The starting design is a nanobody of 119 residues directed at a Bacteroides lipoprotein, or possibly one domain of it.

Target sequence: MKIKIFLIMLLSQFCSCDGIYNKHILGNFYLTACDTIHELCLSYYDSVSKCYPIIVDCGVYDVRYNKEYIIVKRHPFLKPDSRLEYNEDVTEFYIVKVVHTTYFGDENCLGPFTEEEFVTKEKELNVGKLLEFPF

Starting nanobody: EVQLVESGGGLVQPGGSLRLSCAASGFDFDEYYMSWVRQAPGKGLEWVSYIGFEGDFTNYADSVKGRFTISRDNSKNTLYLQMNSLRAEDTASYYCARVLGGPDFYDVWGQGTLVTVSS

Computed backbone of the complex, before any changes:
């Protein structure tokens, strides 16, 4: 087991939200990870605190988007109170409304959905054509 | 069919200014983030700037921040880079690129336009 060296934590002391991975999607939306690329979360940049608060919890493995929506798939944690392992047999779908506000409002994140629920909701919202985000 | 064509490069003295243009065709320009990337002679690619769908959400590499301004005109399907206070180290081929995933993935590139900053 490799322990992240204390130096990385020292370099990020000015913002506790900083992670080792940060990939821009659009607007203030980012994919972020604290320790490994297996811990990708959807985050929203907060220009006041200079941090990346999480809006869809880690385990993200697919992102699609357009001007109005970000569609996220993730595996949930195998045990709800442990962040060690993901349940790769389950996919949660999220529909995230693109906003440009200083703070992300929770009302703009819909889900988790099962695949069947997602297909229904996607049609209701008329989500439209999406681009694949390359990991 | 999908095409990006840069223009406006040339020879300029240090401290001078230059405006690059990138004409886009064959796709819905306003549905993509766009980026400028440069390559100095004998060096690797360096990201310069990106711009959001409507000219919002601009960002710049630290090396050009305060001197370069990215903009776009979606009615003309054109991306721009205004370069001020040019330095010798800005000498490079400048490429317009269509963004699909941050600086790691550009699926369409222009041919580049050469900018030379020299006395």
């Amino acid at each position: 087991m490799k322990i992240k060296i204390f130096l990385i934590m020292l370099l990020s002391q000015f913002c506790s939200c900083d992670g080792i991975y940060n990939k821009h999607i659009l607007g203030n939306f980012y994919l972020t990870a604290c320790d490994t690329i297996h811990e990708l979360c959807l985050s929203y940049y907060d220009s006041v605190s200079k941090c990346y608060p999480i809006i869809v919890d880690c385990g993200v493995y697919d992102v699609r988007y357009n001007k109005e929506y970000i569609i996220v798939k993730r595996h949930p944690f195998l045990k709800p109170d442990s962040r060690l392992e993901y349940n790769e047999d389950v996919t949660e779908f999220y529909i995230v409304k693109v906003v440009h506000t200083t703070y992300f409002g929770d009302e703009n994140c819909l889900g988790p959905f099962t695949e069947e629920e997602f297909v229904t909701k996607e049609k209701e919202l008329n989500v439209g054509k999406l681009l694949e985000f390359p990991f | 069919e999908v095409q990006l064509v840069e223009s406006g490069g040339g020879l300029v003295q240090p401290g001078g200014s230059l405006r690059l243009s990138c004409a886009a065709s064959g796709f819905d320009f306003d549905e993509y983030y766009m980026s400028w990337v440069r390559q100095a002679p004998g060096k690797g690619l360096e990201w310069v700037s990106y711009i959001g769908f409507e000219g919002d959400f601009t960002n710049y590499a630290d090396s050009v921040k305060g001197r370069f301004t990215i903009s776009r005109d979606n009615s003309k399907n054109t991306l721009y880079l205004q370069m001020n206070s040019l330095r010798a180290e800005d000498t490079a081929s400048y490429y317009c690129a269509r963004v699909l995933g941050g600086p790691d993935f550009y699926d369409v590139w222009g041919q580049g336009t050469l900018v030379t900053v020299s006395s």

Numbering runs sequentially along each chain, not by an antibody scheme. Structures and outcomes are all computed, with each effect judged by comparing predicted interfaces rather than by measurement.

The nanobody's CDR1 and CDR2 loops lie against target residues His24, Leu26 and Gly27, while its Asp30 and Glu54 pair with target Lys67. CDR3 reaches target Lys23, Tyr65 and Pro134. This design is the current lead, and all substitutions are in the nanobody.

## Candidate 1

What happens with tyrosine in place of both Phe57 and Phe105?

Prediction: The candidate ranks lower. The original rings rest against target Gly27 and His100 (Phe57) and Pro134 (Phe105). Each gains only a hydroxyl, yet no reliable pose emerges, leaving the cause unclear.

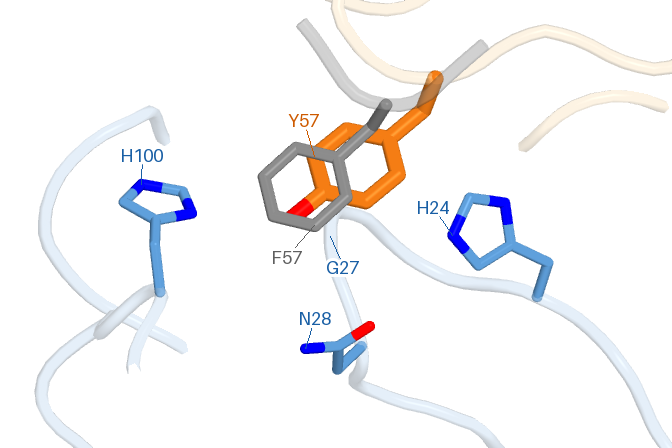
Tyrosine in place of Phe57 (old side chain gray, new orange), with target His24, Gly27, Asn28 and His100 in blue. Each close-up shows one of several predicted models, with close polar atoms joined by dashes; some don't hold up in repeat predictions, and the text doesn't count them.

## Candidate 2

What about aspartate in place of Glu54, threonine in place of Val99 and tyrosine in place of Phe105?

Prediction: The set is predicted to boost binding and becomes the current lead. Asp54 keeps the salt bridge to target Lys67, Tyr105 still covers target Pro134, and Thr99 loses a marginal contact. The nanobody's Leu100 also loses its backbone hydrogen bond to target Tyr65, so the contacts do not explain the gain.

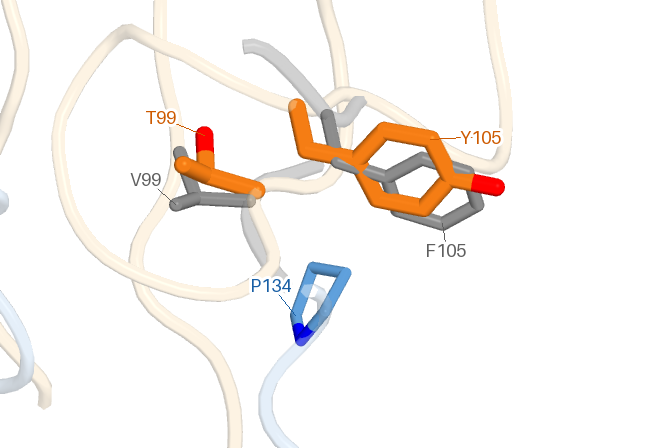
Tyrosine in place of Phe105 and threonine in place of Val99, with target Pro134.

## Candidate 3

How does CDR3 respond to aspartate in place of Gly101 and serine in place of Tyr105?

Prediction: This is expected to be a much weaker binder, with no dependable pose. Gly101 skims target His24, Ile25, Tyr65 and Phe133, where a charged side chain may not fit. Serine also removes the ring lying on target Pro134.

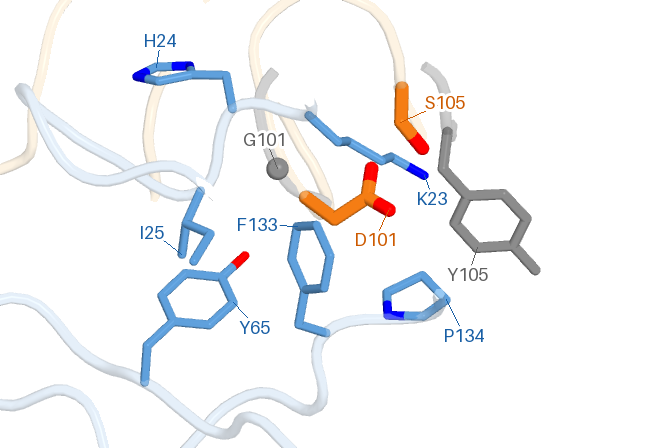
Aspartate in place of Gly101 and serine in place of Tyr105, with target His24, Ile25, Tyr65 and Pro134.

## Candidate 4

What comes of tyrosine in place of Phe57 and isoleucine in place of Tyr106?

Prediction: The pair is predicted to be helpful and is carried forward. Tyr57 stays against target Gly27 but no longer His100, and neither residue at 106 makes lasting contact. New hydrogen bonds join the backbones of nanobody Gly102 and target Ile25, and link nanobody Tyr105 to target Tyr21, suggesting that CDR3 settles better. Both tyrosines from candidate 1 are now present, so their effect appears to depend on context.

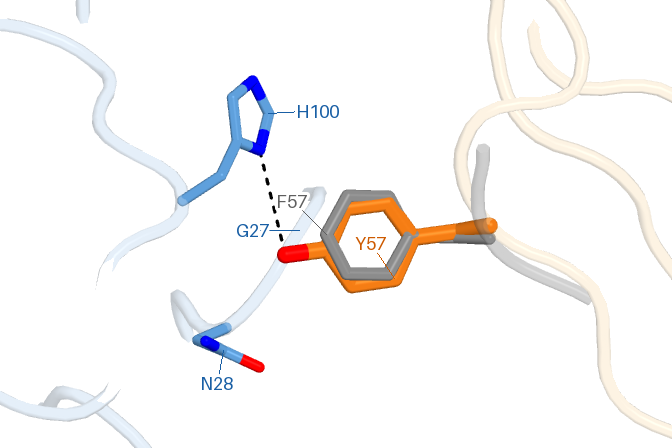
Tyrosine in place of Phe57, with target Gly27, Asn28 and His100.

## Candidate 5

How does CDR1 fare with aspartate in place of Glu31 and serine in place of Tyr33?

Prediction: These are predicted to diminish binding sharply. Asp31 gains a salt bridge to target Lys129, but serine seems too short to replace Tyr33, which lies on target Leu26 and hydrogen-bonds to the Gly27 backbone. The nanobody's Asp54 also loses its bridge to target Lys67.

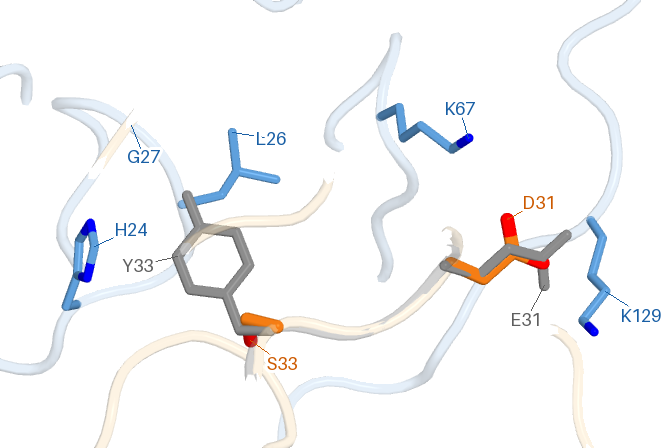
Aspartate in place of Glu31 and serine in place of Tyr33, with target Leu26, Gly27 and Lys129.

## Candidate 6

What follows from glutamate in place of both Asp54 and Pro103?

Prediction: The candidate is predicted to bind more tightly and takes over as the current lead. Restored Glu54 keeps the bridge to target Lys67. Where proline only brushes target His24, Glu103 hydrogen-bonds to it. That may outweigh the loss of bonds from nanobody Tyr50 and Tyr105 to target His24 and Tyr21, although neither substitution is tested alone.

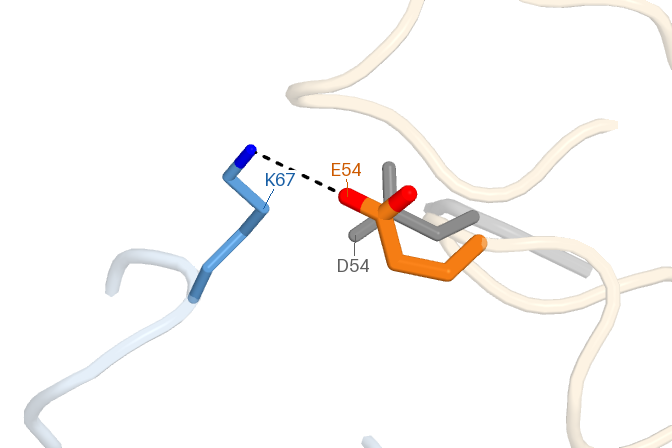
Glutamate in place of Asp54, with target Lys67.

## Candidate 7

What about glutamine in place of Tyr33 and leucine in place of Phe53?

Prediction: The result ranks far lower. Gln33 still touches target Leu26 but trades the hydrogen bond to Gly27 for one to the Ile25 backbone. Leu53 keeps target Lys67 but loses Leu26, and the nanobody's Glu54 salt bridge disappears. Broad rings probably cover this patch better.

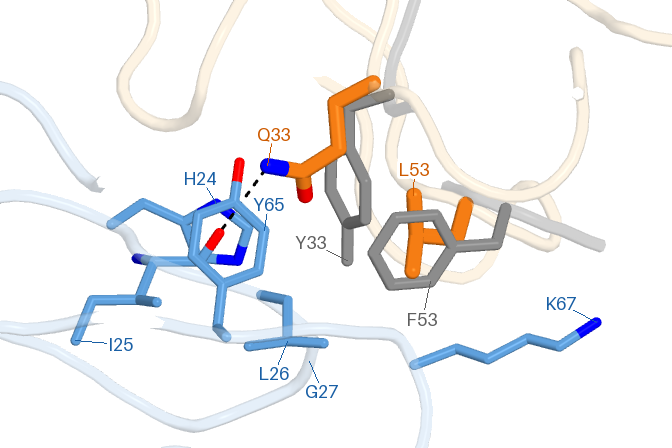
Glutamine in place of Tyr33 and leucine in place of Phe53, with target Ile25, Leu26, Gly27 and Lys67.

## Candidate 8

What is the effect of phenylalanine in place of Tyr32 and asparagine in place of Tyr50?

Prediction: Together they are predicted to be very harmful. Phe32 preserves the contact with target Leu131, whereas the shorter Asn50 loses target His24, making it the likelier cause. The nanobody's Glu103 also gives up its bond to that histidine.

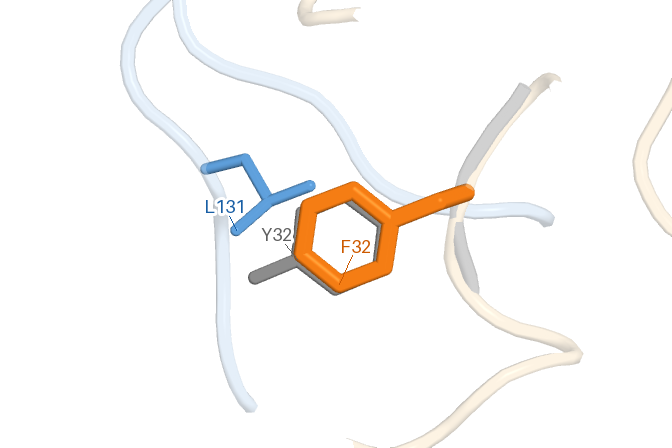
Phenylalanine in place of Tyr32, with target Leu131.

## Candidate 9

What happens with tyrosine in place of Asp28 and proline in place of Tyr105?

Prediction: The candidate is predicted to bind far more weakly, and its placement is uncertain. Asp28 has no lasting target contact to lose. Proline removes the aromatic face against target Pro134 and may distort CDR3.

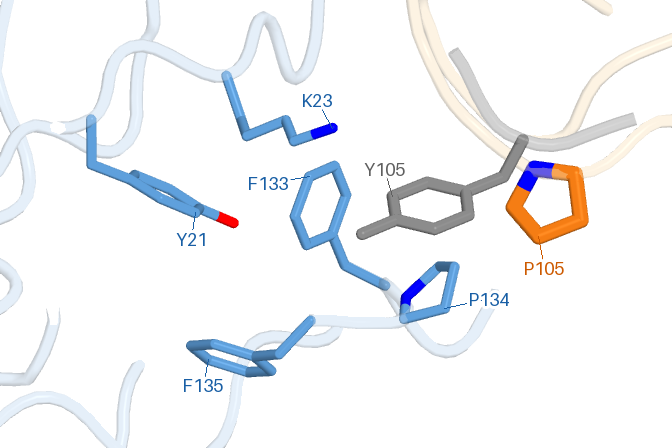
Proline in place of Tyr105, with target Tyr21, Phe133 and Pro134.

## Candidate 10

What comes of tryptophan in place of both Phe53 and Tyr57, with aspartate in place of Gly101?

Prediction: The trio ranks far lower and yields no trustworthy pose. Bulkier rings may crowd target Leu26 and Lys67 at position 53, or Gly27 and His100 at 57. Aspartate could disturb the backbone hydrogen bond that Gly101 makes to target Tyr65 in the current lead.

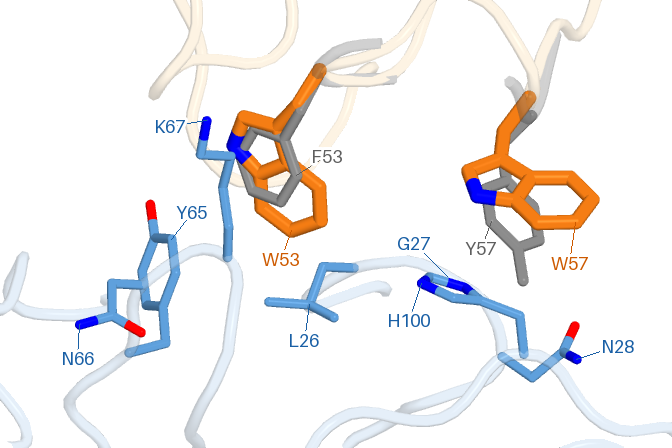
Tryptophan in place of Phe53 and Tyr57, laid onto the earlier pose, with target Leu26, Gly27, Lys67 and His100.

## Candidate 11

How about glutamate in place of Asp30, aspartate in place of Leu100 and tyrosine in place of Asp104?

Prediction: These are predicted to diminish binding greatly, with no settled pose. Glu30 retains the charge that pairs with target Lys67. However, Asp100 puts charge where leucine meets nonpolar target Pro134, and Tyr104 cannot keep the salt bridge to target Lys23.

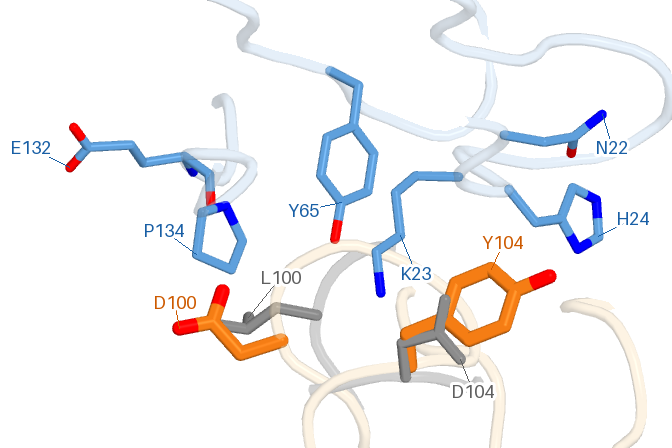
Aspartate in place of Leu100 and tyrosine in place of Asp104, laid onto the earlier pose, with target Lys23 and Pro134.

## Candidate 12

What follows from threonine in place of Asp30, glutamine in place of Tyr50 and phenylalanine in place of Gly102?

Prediction: A much weaker binder is expected, and no clear pose forms. The charge facing target Lys67 and the ring on target His24 both go. Gly102 bonds backbone to backbone with target His24 and Ile25, a close approach that phenylalanine may obstruct.

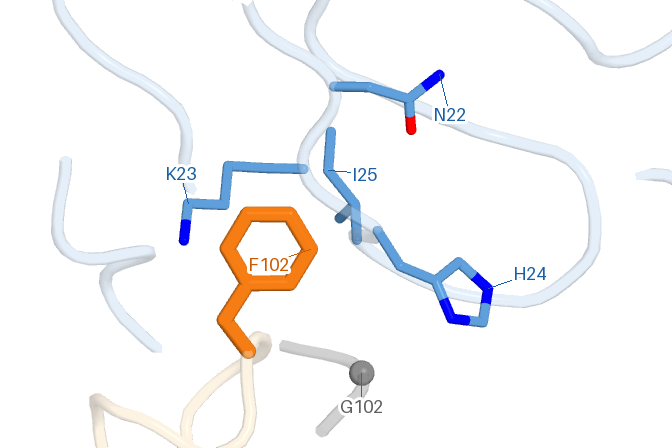
Phenylalanine in place of Gly102, laid onto the earlier pose, with target His24 and Ile25.

## Candidate 13

How does CDR2 fare with glycine in place of Phe53 and glutamine in place of Tyr57?

Prediction: The pair is predicted to be severely harmful, leaving the pose unresolved. Glycine offers no side chain to target Leu26 and Lys67. Glutamine could mimic tyrosine's hydrogen bond to target His100, but probably not its flat contact with Gly27.

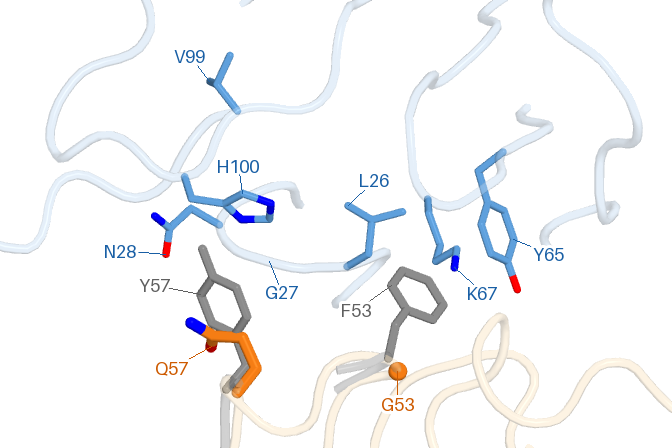
Glycine in place of Phe53 and glutamine in place of Tyr57, laid onto the earlier pose, with target Leu26, Gly27, Lys67 and His100.

## Candidate 14

What about tyrosine in place of Asp104 and histidine in place of Tyr105?

Prediction: This candidate is predicted to bind more weakly. Histidine's ring still rests on target Pro134, but Tyr104 loses both the packing and the salt bridge with target Lys23. That loss plausibly explains the drop, despite a regained bond from nanobody Tyr50 to target His24.

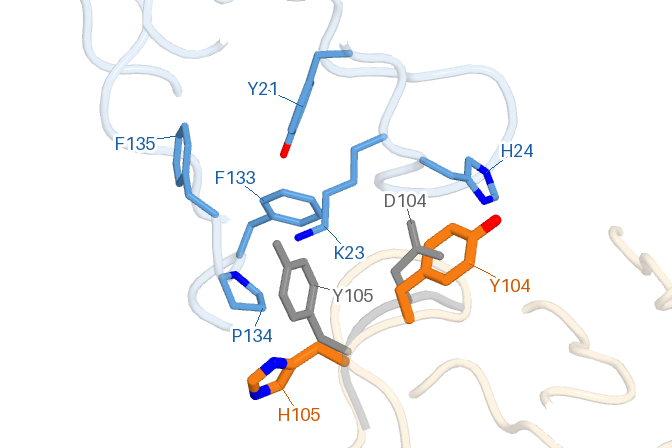
Tyrosine in place of Asp104 and histidine in place of Tyr105, with target Lys23 and Pro134.

## Candidate 15

What happens with methionine in place of Tyr32 and leucine in place of Phe53?

Prediction: The design ranks far lower, without a reliable pose. Both side chains are hydrophobic, but they may fit less well than the rings on target Leu131 (Tyr32) and Leu26 and Lys67 (Phe53).

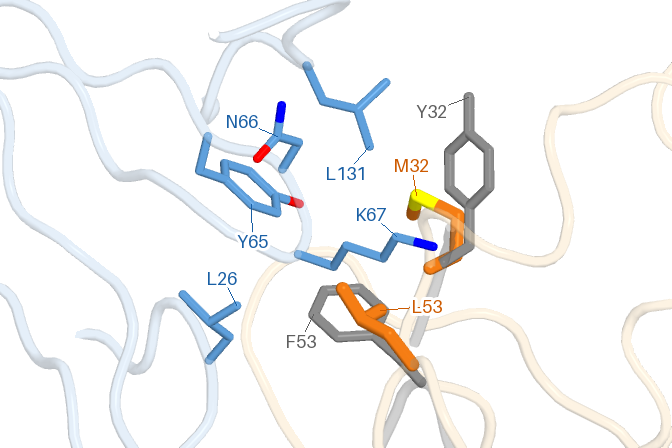
Leucine in place of Phe53 and methionine in place of Tyr32, with target Leu26, Lys67 and Leu131.

## Candidate 16

What comes of tyrosine in place of Asp28, phenylalanine in place of Tyr33 and asparagine in place of Asp104?

Prediction: The set is predicted to diminish binding markedly, and the pose is uncertain. Asp28 makes no lasting contact, but Phe33 lacks the hydroxyl to bond with target Gly27, and Asn104 lacks the charge for target Lys23. Either loss could matter.

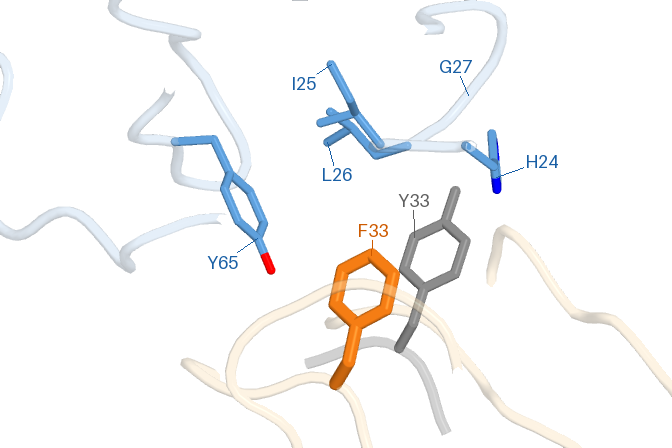
Phenylalanine in place of Tyr33, with target His24, Leu26 and Gly27.

## The final design

Candidate 6 is the best overall, ranking far above the start with a confidently predicted interface. It carries tyrosine in place of Phe57 and Phe105, threonine in place of Val99, glutamate in place of Pro103 and isoleucine in place of Tyr106.

Final nanobody: EVQLVESGGGLVQPGGSLRLSCAASGFDFDEYYMSWVRQAPGKGLEWVSYIGFEGDYTNYADSVKGRFTISRDNSKNTLYLQMNSLRAEDTASYYCARTLGGEDYIDVWGQGTLVTVSS

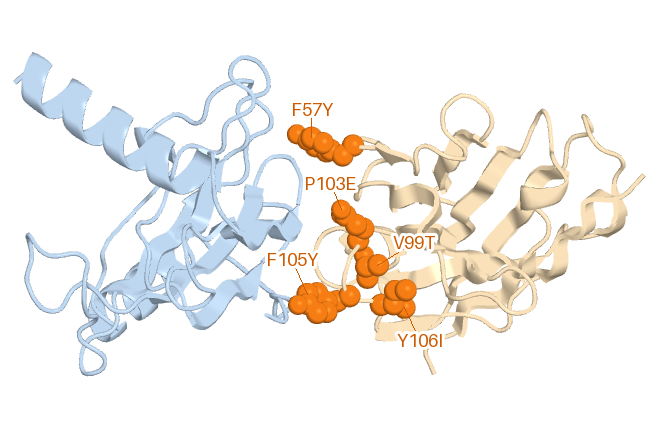
The whole final complex, with the target pale blue, the nanobody pale orange and side chains that differ from the start as orange spheres.

## What this target wants

Because substitutions come in groups, each position's role is inferred. The predictions favor aromatic cover over target residues 24 to 27, from nanobody Tyr33, Tyr50, Phe53 and Tyr57. They also favor a ring at nanobody position 32 for target Leu131, and Leu100 plus a ring at 105 for target Pro134.

Acidic side chains suit nanobody positions 30 and 54, facing target Lys67, and 104, facing target Lys23, while Glu103 can bond to target His24. Glycines at nanobody positions 101 and 102 appear to let the backbone reach target Tyr65, His24 and Ile25.

The predictions argue against replacing the contact rings with small or flexible side chains, removing the charges opposite those lysines, or adding side chains at the two glycines.